An arginine on a target helix stood out at this site, meeting two aspartates, a leucine and a methionine of the starting binder at once. It belonged to UDP-3-O-acylglucosamine N-acyltransferase from Bacteroidota, and the binder was an 84-residue minibinder. All structures and binding effects described here were computed, not measured.

Target sequence: MIGDDVIIHSNTVIGADAFYFKRRPEGYDKMVSCGRVIIHDRVEIGASCTIDKGVSGDTQIGVGTKLDNHIHVGHDTVIGRNCLFAAQVGIAGVVVVEDDVILWGQVGVQKDLVIGKGAVVLGQSGIAKSLEGGITYFGSPVREAREKMKELAMVKRLPELIKILDETNS

Starting binder: QGAIDRLLDRILDVLMPALLGESDAPVDEEAVREEIRQVVRQFAADHAERVAQNPDFARMVDHLLEVGEELLEIVVAQRRYRQQ

A model of the two together, with the target as the first chain:
Amino acid sequence: MIGDDVIIHSNTVIGADAFYFKRRPEGYDKMVSCGRVIIHDRVEIGASCTIDKGVSGDTQIGVGTKLDNHIHVGHDTVIGRNCLFAAQVGIAGVVVVEDDVILWGQVGVQKDLVIGKGAVVLGQSGIAKSLEGGITYFGSPVREAREKMKELAMVKRLPELIKILDETNS
Amino acid sequence: QGAIDRLLDRILDVLMPALLGESDAPVDEEAVREEIRQVVRQFAADHAERVAQNPDFARMVDHLLEVGEELLEIVVAQRRYRQQ
Repeated sequence: MIGDDVIIHSNTVIGADAFYFKRRPEGYDKMVSCGRVIIHDRVEIGASCTIDKGVSGDTQIGVGTKLDNHIHVGHDTVIGRNCLFAAQVGIAGVVVVEDDVILWGQVGVQKDLVIGKGAVVLGQSGIAKSLEGGITYFGSPVREAREKMKELAMVKRLPELIKILDETNS
Repeated sequence: QGAIDRLLDRILDVLMPALLGESDAPVDEEAVREEIRQVVRQFAADHAERVAQNPDFARMVDHLLEVGEELLEIVVAQRRYRQQ
């Protein structure tokens, strides 16, 4: 189901089956994907994206949302209005991305999460928990961006602190 | 909050606008690097007696300059993910 004024670039696949298998004694059985993909009005989707259909519901991309190239949207994921996803974002199944969310390049989102309205996630971050809206996040695992920068600074300080401690205790 | 942690916060104050900013212009890496250097120099000047009398304090002040420059590399790299 595709709305008005939608642009979908070359090599994008819509309605692939969910990556959904159940382990049995003899191996893996594929679970049937019976849902749809709904692409609302004014959505633009880049080249070489993969948008899986829902297992029993609908995978949806909300009005005005823009996806860059090489993006995966997993089964039963619901993306809100006016989101912006840069290249090589990967979103697992059953994710809710609320309105006005920005995911920068190479962000990964684990399954069964909610990304709150207006959240911004910086490049190459890994989302392993639901995120409050209106906050900028960074890293893998993500933290609020300033807090993550502090964390990285603390790690970089450790070698010099250890050197000082060794000289003091010698 | 100790003095070294306050210096780190001032360095982050320089870095965060570039990291979070919505400007389309490339990050002026050398301008930001020089601003970090000025923040560290001013802090050292404001704590001149402590820098002169405490070698561990002086060493950590110098090290935070290096840390700030390494964090700037992260800031510059983030621009690439917005352009892909």

That arginine, R146, lay in a helical stretch rich in charged residues, beside loops carrying W104, L122 and F138. The binder met this surface with its first and third helices. All swaps were made in the binder, and each mutant was compared with the parent sequence, the best design up to that point.

The first mutant swapped H to N at position 63, where the histidine had packed on the target's R157 and E160 and hydrogen-bonded to the K156 backbone. Predicted affinity increased, and the swap was kept. N63 touched only E160, so the contacts did not explain the gain.

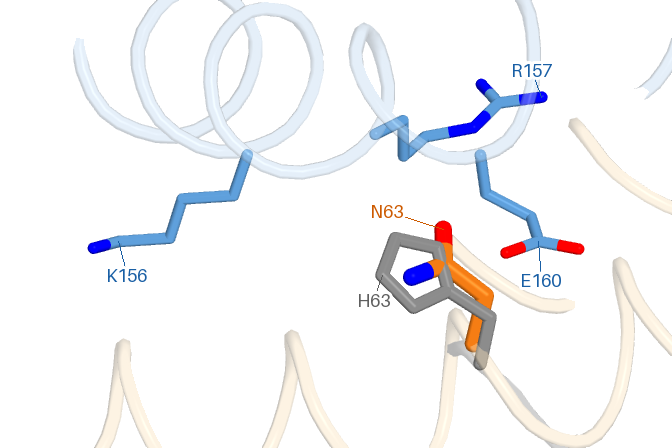
H to N at position 63 near target K156, R157 and E160, with the old side chain gray, the new one orange and target residues blue. The close-ups each come from a single predicted structure, whose polar contacts are dashed; the description keeps to bonds found in a majority of the models.

Next came L to F at position 19 with Q to E at position 78. L19 had rested on the target's L122 and M149, while Q78 lay against L122, G123 and F138. The modelled interface deteriorated. F19 added contacts with F138 and A145, and E78 kept a hydrogen bond to the G123 backbone but packed only on L122. Crowding by the ring or a charge in nonpolar surroundings could have been responsible.

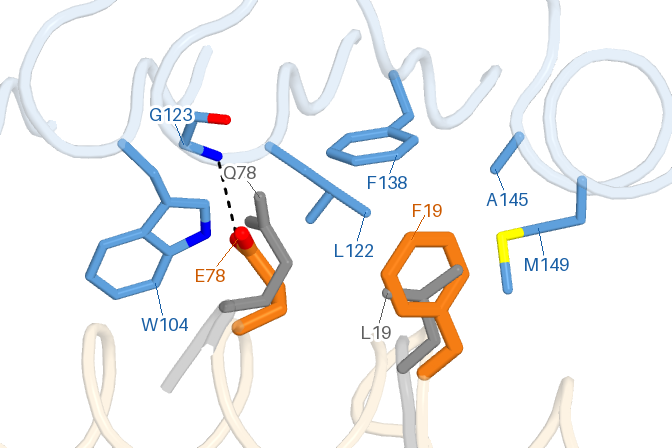
L to F at position 19 and Q to E at position 78, with target L122, G123, F138 and M149.

M to Q at position 16 was paired with R to M at position 82. The methionine had covered target A145, R146 and M149, and the arginine had leaned on W104. This mutant was a far poorer predicted binder. Q16 traded its packing for a hydrogen bond to R146, while M82 kept W104 and added L122. Lost nonpolar cover at 16 was a plausible cause, though the swaps were not separated.

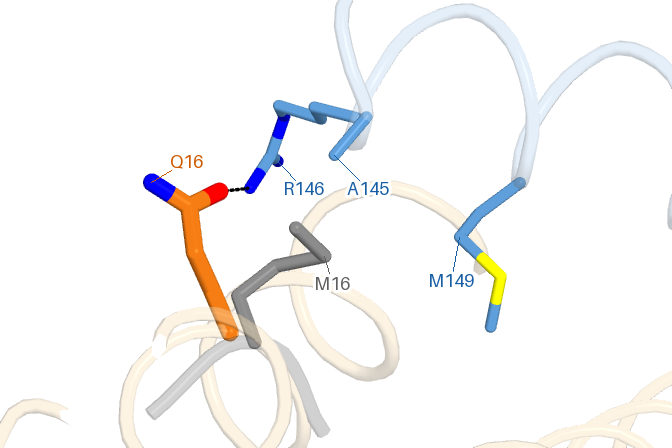
M to Q at position 16, with target A145, R146 and M149.

Another mutant combined D to M at position 13, which had formed a salt bridge with target R146, and L to F at position 19, the contact for L122 and M149. Predicted affinity decreased sharply. M13 only grazed R146, the binder's D9 lost its backbone hydrogen bond to that arginine, and F19 again reached F138. Weaker pairing with R146 probably hurt, but the phenylalanine may have shared the blame.

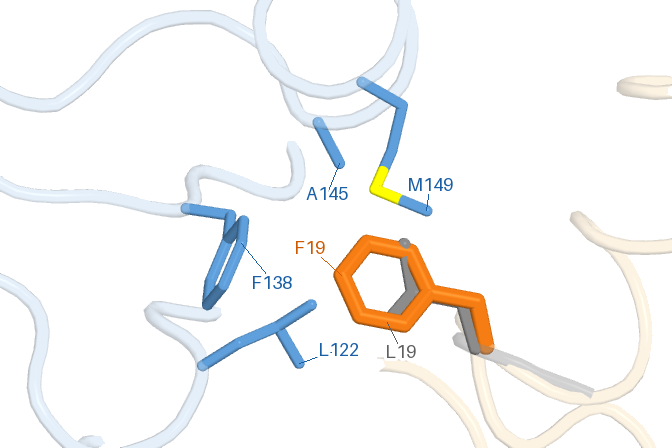
L to F at position 19, with target L122, F138, A145 and M149.

D to E at position 56 lengthened an acid that had packed on the target's I164, close to the like charge of E167. Predicted affinity held about level, and the parent sequence stayed. E56 gained a hydrogen bond to T168, perhaps too exposed to add much.

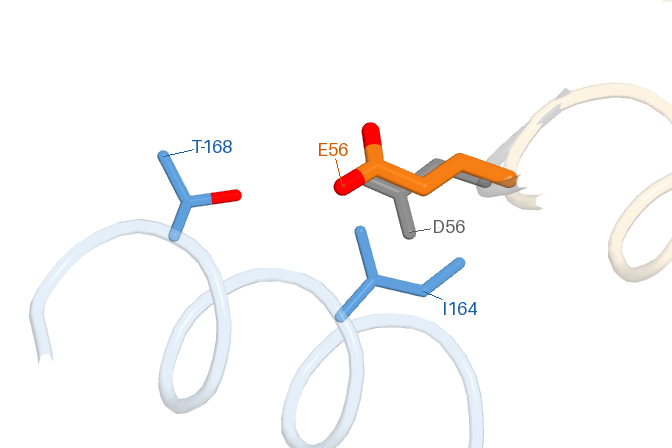
D to E at position 56, with target I164 and T168.

The same aspartate then went from D to N at position 56, alongside Y to M at position 81. The tyrosine had lain across target G105, Q106, G123 and Q124, hydrogen-bonding to Q124 and, through its backbone, to G105. The modelled interface improved, and both swaps were carried forward. N56 kept I164 without placing a negative charge beside E167, and M81 covered the same loops without either hydrogen bond. Relief of repulsion was a reasonable explanation, but neither swap could be credited alone.

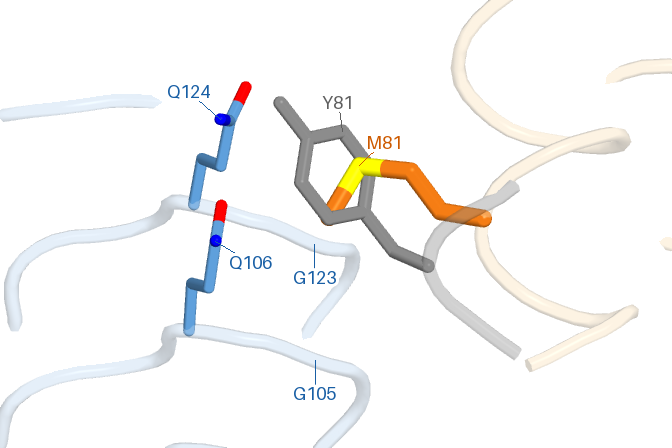
Y to M at position 81, with target G105, Q106, G123 and Q124.

G to E at position 21 altered a binder loop residue with no lasting hold on the target. The mutant was neither a better nor a poorer predicted binder and was set aside. The glutamate found no partner either.

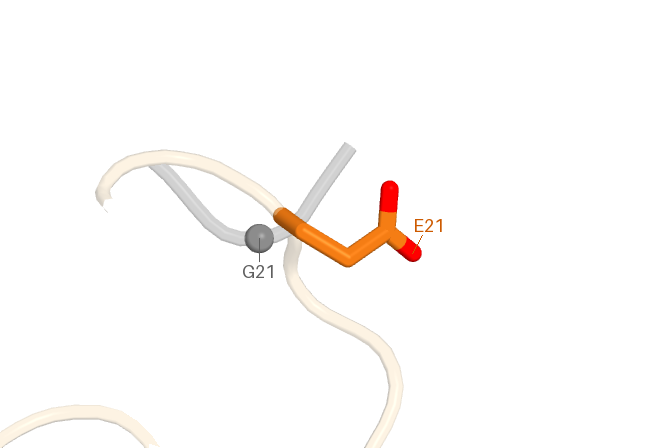
G to E at position 21, with no target residue near enough to be drawn.

At the binder's C-terminus came Q to E at position 84. The glutamine had hydrogen-bonded to target Q106 in the starting design but made no stable contact in the parent sequence. The modelled interface was essentially unchanged, and the swap was dropped. E84 merely brushed the target's D68, probably too lightly for repulsion to matter.

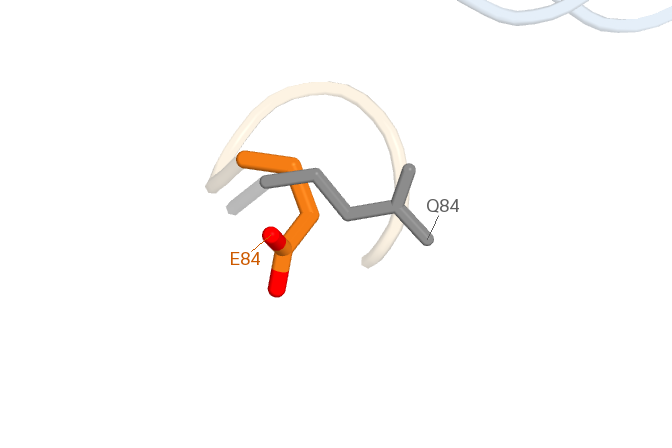
Q to E at position 84, with no target residue within drawing range.

M to W at position 16 put a large ring where the methionine had packed on target A145, R146 and M149. Predicted affinity fell steeply. Both W16 and the binder's L19 lost contact with M149, and further along the helix D5 switched its salt bridge from R157 to K150. The rigid ring apparently shifted the first helix, suggesting that this spot needed the right shape as well as a nonpolar surface.

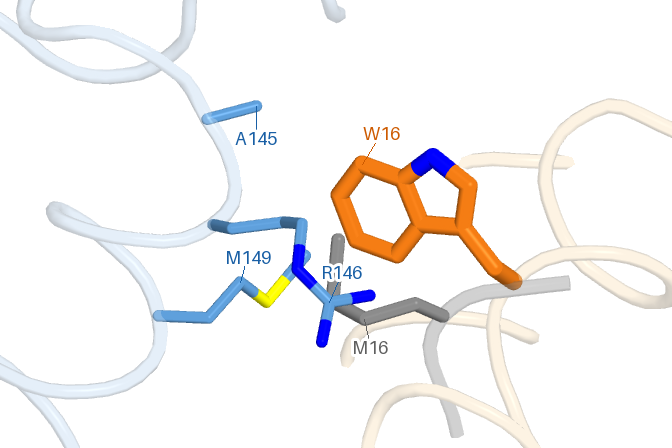
M to W at position 16, with target A145, R146 and M149.

L to I at position 71 moved the branch point of a side chain that had touched the target's M149, A153 and K156. The modelled interface deteriorated badly. I71 reached only A153, and the binder's L19 also came away from M149. Branching next to the backbone probably denied isoleucine the reach that leucine had.

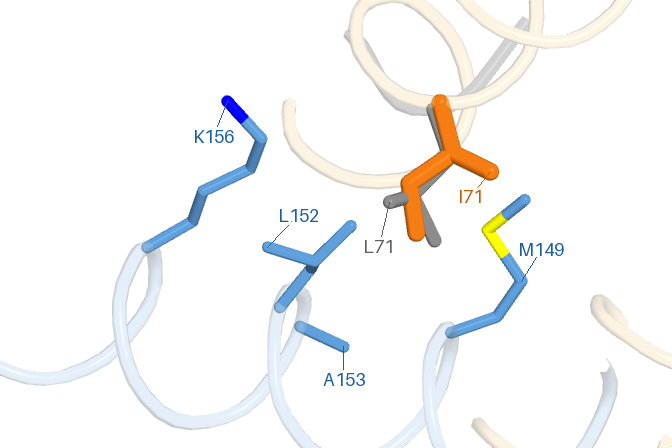
L to I at position 71, with target M149, L152, A153 and K156.

L to V at position 12 shortened a residue lying against target R146 and K150. The result was a poorer predicted binder. Valine kept both partners, but may have covered their aliphatic stems less fully, and it generally suits a helix less well.

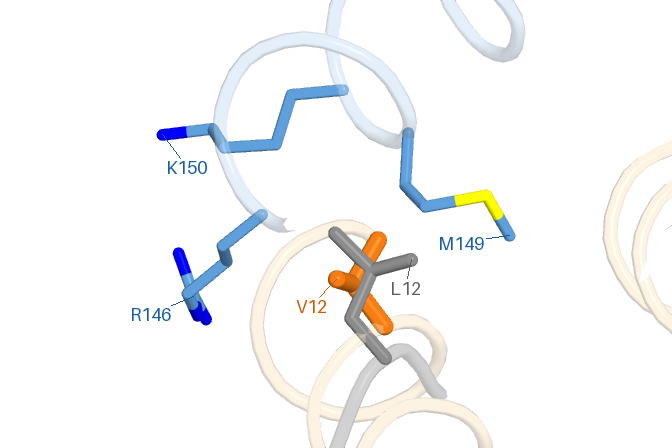
L to V at position 12, with target R146, M149 and K150.

With I to T at position 74, a hydroxyl entered a spot that had packed on the target's F138. Predicted affinity barely moved, and isoleucine was retained. T74 still touched the ring, so a smaller branched side chain seemed sufficient.

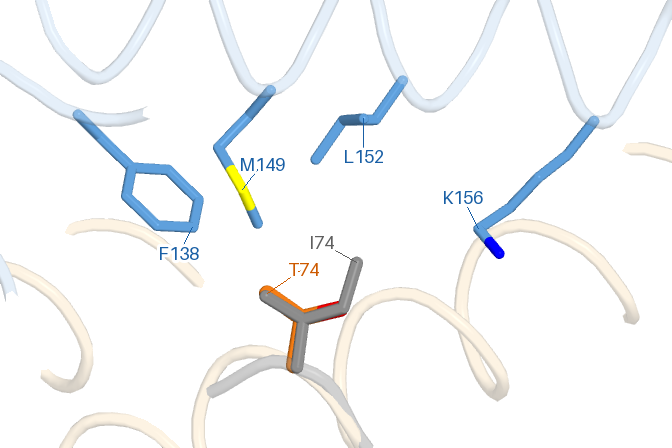
I to T at position 74, with target F138, M149, L152 and K156.

L to W at position 12 and M to N at position 16 together replaced the residues that had covered target A145, R146, M149 and K150. Predicted affinity decreased greatly. The binder could not be placed with confidence, so no new contacts could be read and neither swap could be singled out.

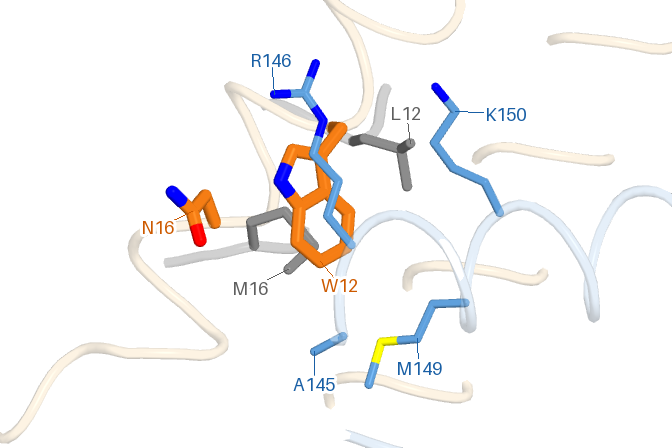
L to W at position 12 and M to N at position 16, with target A145, R146, M149 and K150.

L to W at position 12 was then tried alone, again replacing the leucine on target R146 and K150. This too was a much poorer predicted binder, with no reliable docking arrangement. Tryptophan was therefore enough to disrupt the model, presumably through bulk. Together with the valine result, this pointed to a close size requirement.

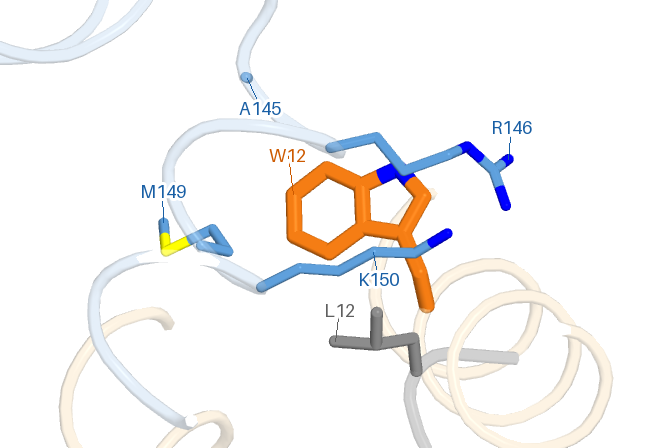
L to W at position 12, with target A145, R146, M149 and K150.

L to E at position 64 introduced a charge where leucine had leaned on the target's R157. Predicted affinity increased, and the mutant became the parent sequence. E64 formed a salt bridge with R157, while the binder's M60 gained packing on R157 and E160, and its L8 on K150. An acid likely suited this arginine because it could engage the charged tip, leaving M60 to supply nonpolar contact.

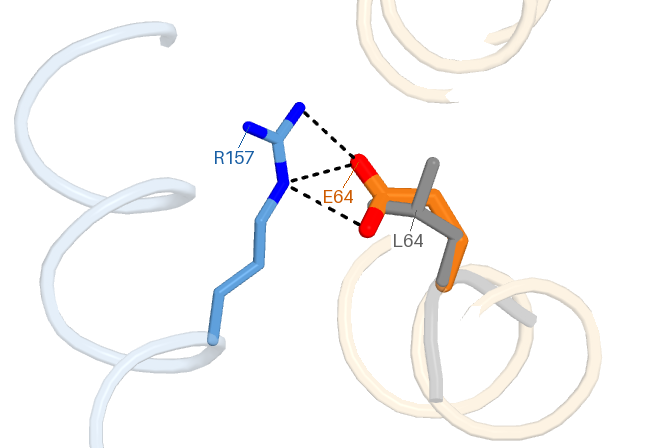
L to E at position 64, with target R157.

E to D at position 66 shortened an acid that had no consistent target contact. The modelled interface was about as good as before, and the swap was not adopted. D66 made only glancing contact with target K156, consistent with a peripheral position.

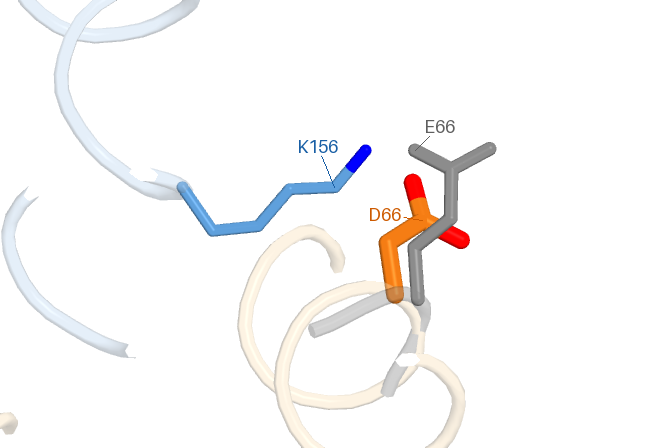
E to D at position 66, with target K156.

M to R at position 16 came with N to W at position 56. The methionine had sat on target A145, R146 and M149, and the asparagine on I164. Predicted affinity dropped heavily. W56 kept I164 and added T168, but R16 held no stable contact. A positive charge beside R146, in place of nonpolar packing, was the likelier culprit, although the tryptophan was never tested alone.

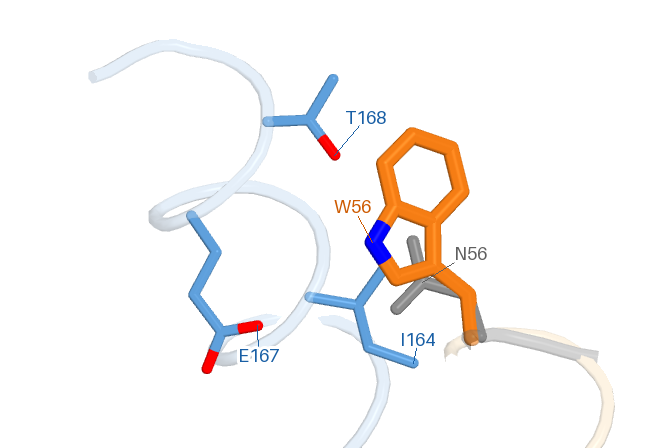
N to W at position 56, with target I164, E167 and T168.

Q to N at position 78 trimmed a side chain that had packed on target L122, G123 and F138 and hydrogen-bonded to the G123 backbone. Predicted affinity showed no clear change, so glutamine stayed. N78 lost the packing but kept the hydrogen bond, hinting that the packing there was dispensable.

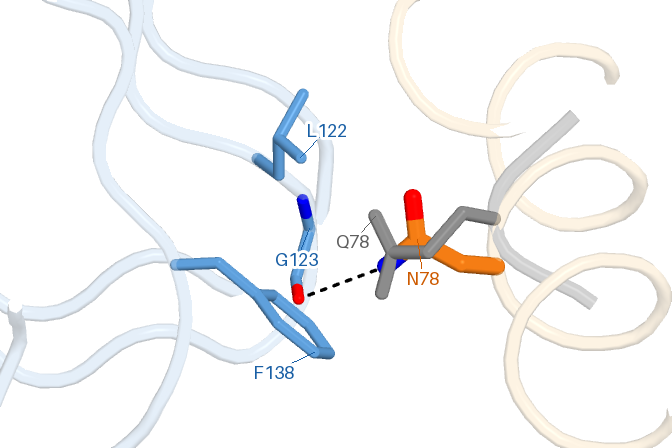
Q to N at position 78, with target L122, G123 and F138.

The best design carried four swaps: D to N at position 56, H to N at position 63, L to E at position 64 and Y to M at position 81. It was a far better predicted binder than the start, with a confidently modelled interface.

Final binder: QGAIDRLLDRILDVLMPALLGESDAPVDEEAVREEIRQVVRQFAADHAERVAQNPNFARMVDNELEVGEELLEIVVAQRRMRQQ

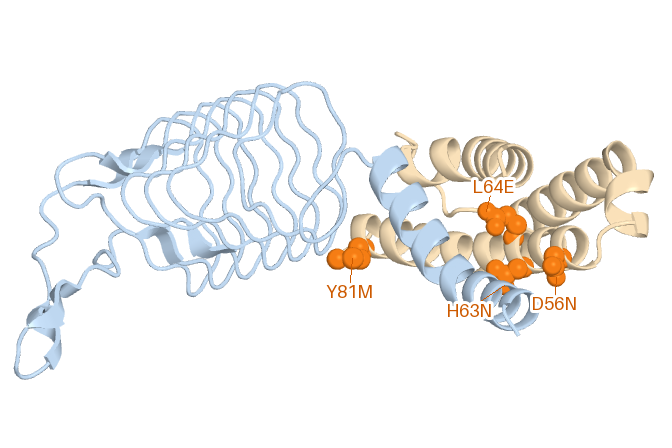
The whole final complex, with the target pale blue, the binder pale orange and side chains that differ from the start as orange spheres.

The predictions favored a closely fitted nonpolar core around the target's M149 and the stems of R146 and K150. The binder supplied it with leucine at 12, methionine at 16 and leucines at 19 and 71. They disfavored tryptophan at 12 or 16 and beta-branched residues at 12 or 71. Every mutant with a polar residue at 16 or phenylalanine at 19 was also a poorer predicted binder, though each carried a second swap.

Around that core, the models favored acids facing the target's basic residues: binder D9 and D13 at R146, D5 and E64 at R157, and E70 at K156, with only E64 tested alone. Toward the target's acidic E160 and E167, they favored a neutral asparagine at 63 and, as part of a pair of swaps, at 56, while binder R59 bridged both glutamates. On the target's loops, the preferred design had methionine at 81 and an amide at 78 bonded to the G123 backbone. Positions 21, 66, 74 and 84 were tolerant of the swaps tried, so the predictions favored preserving the shape of the core and matching charges along its rim.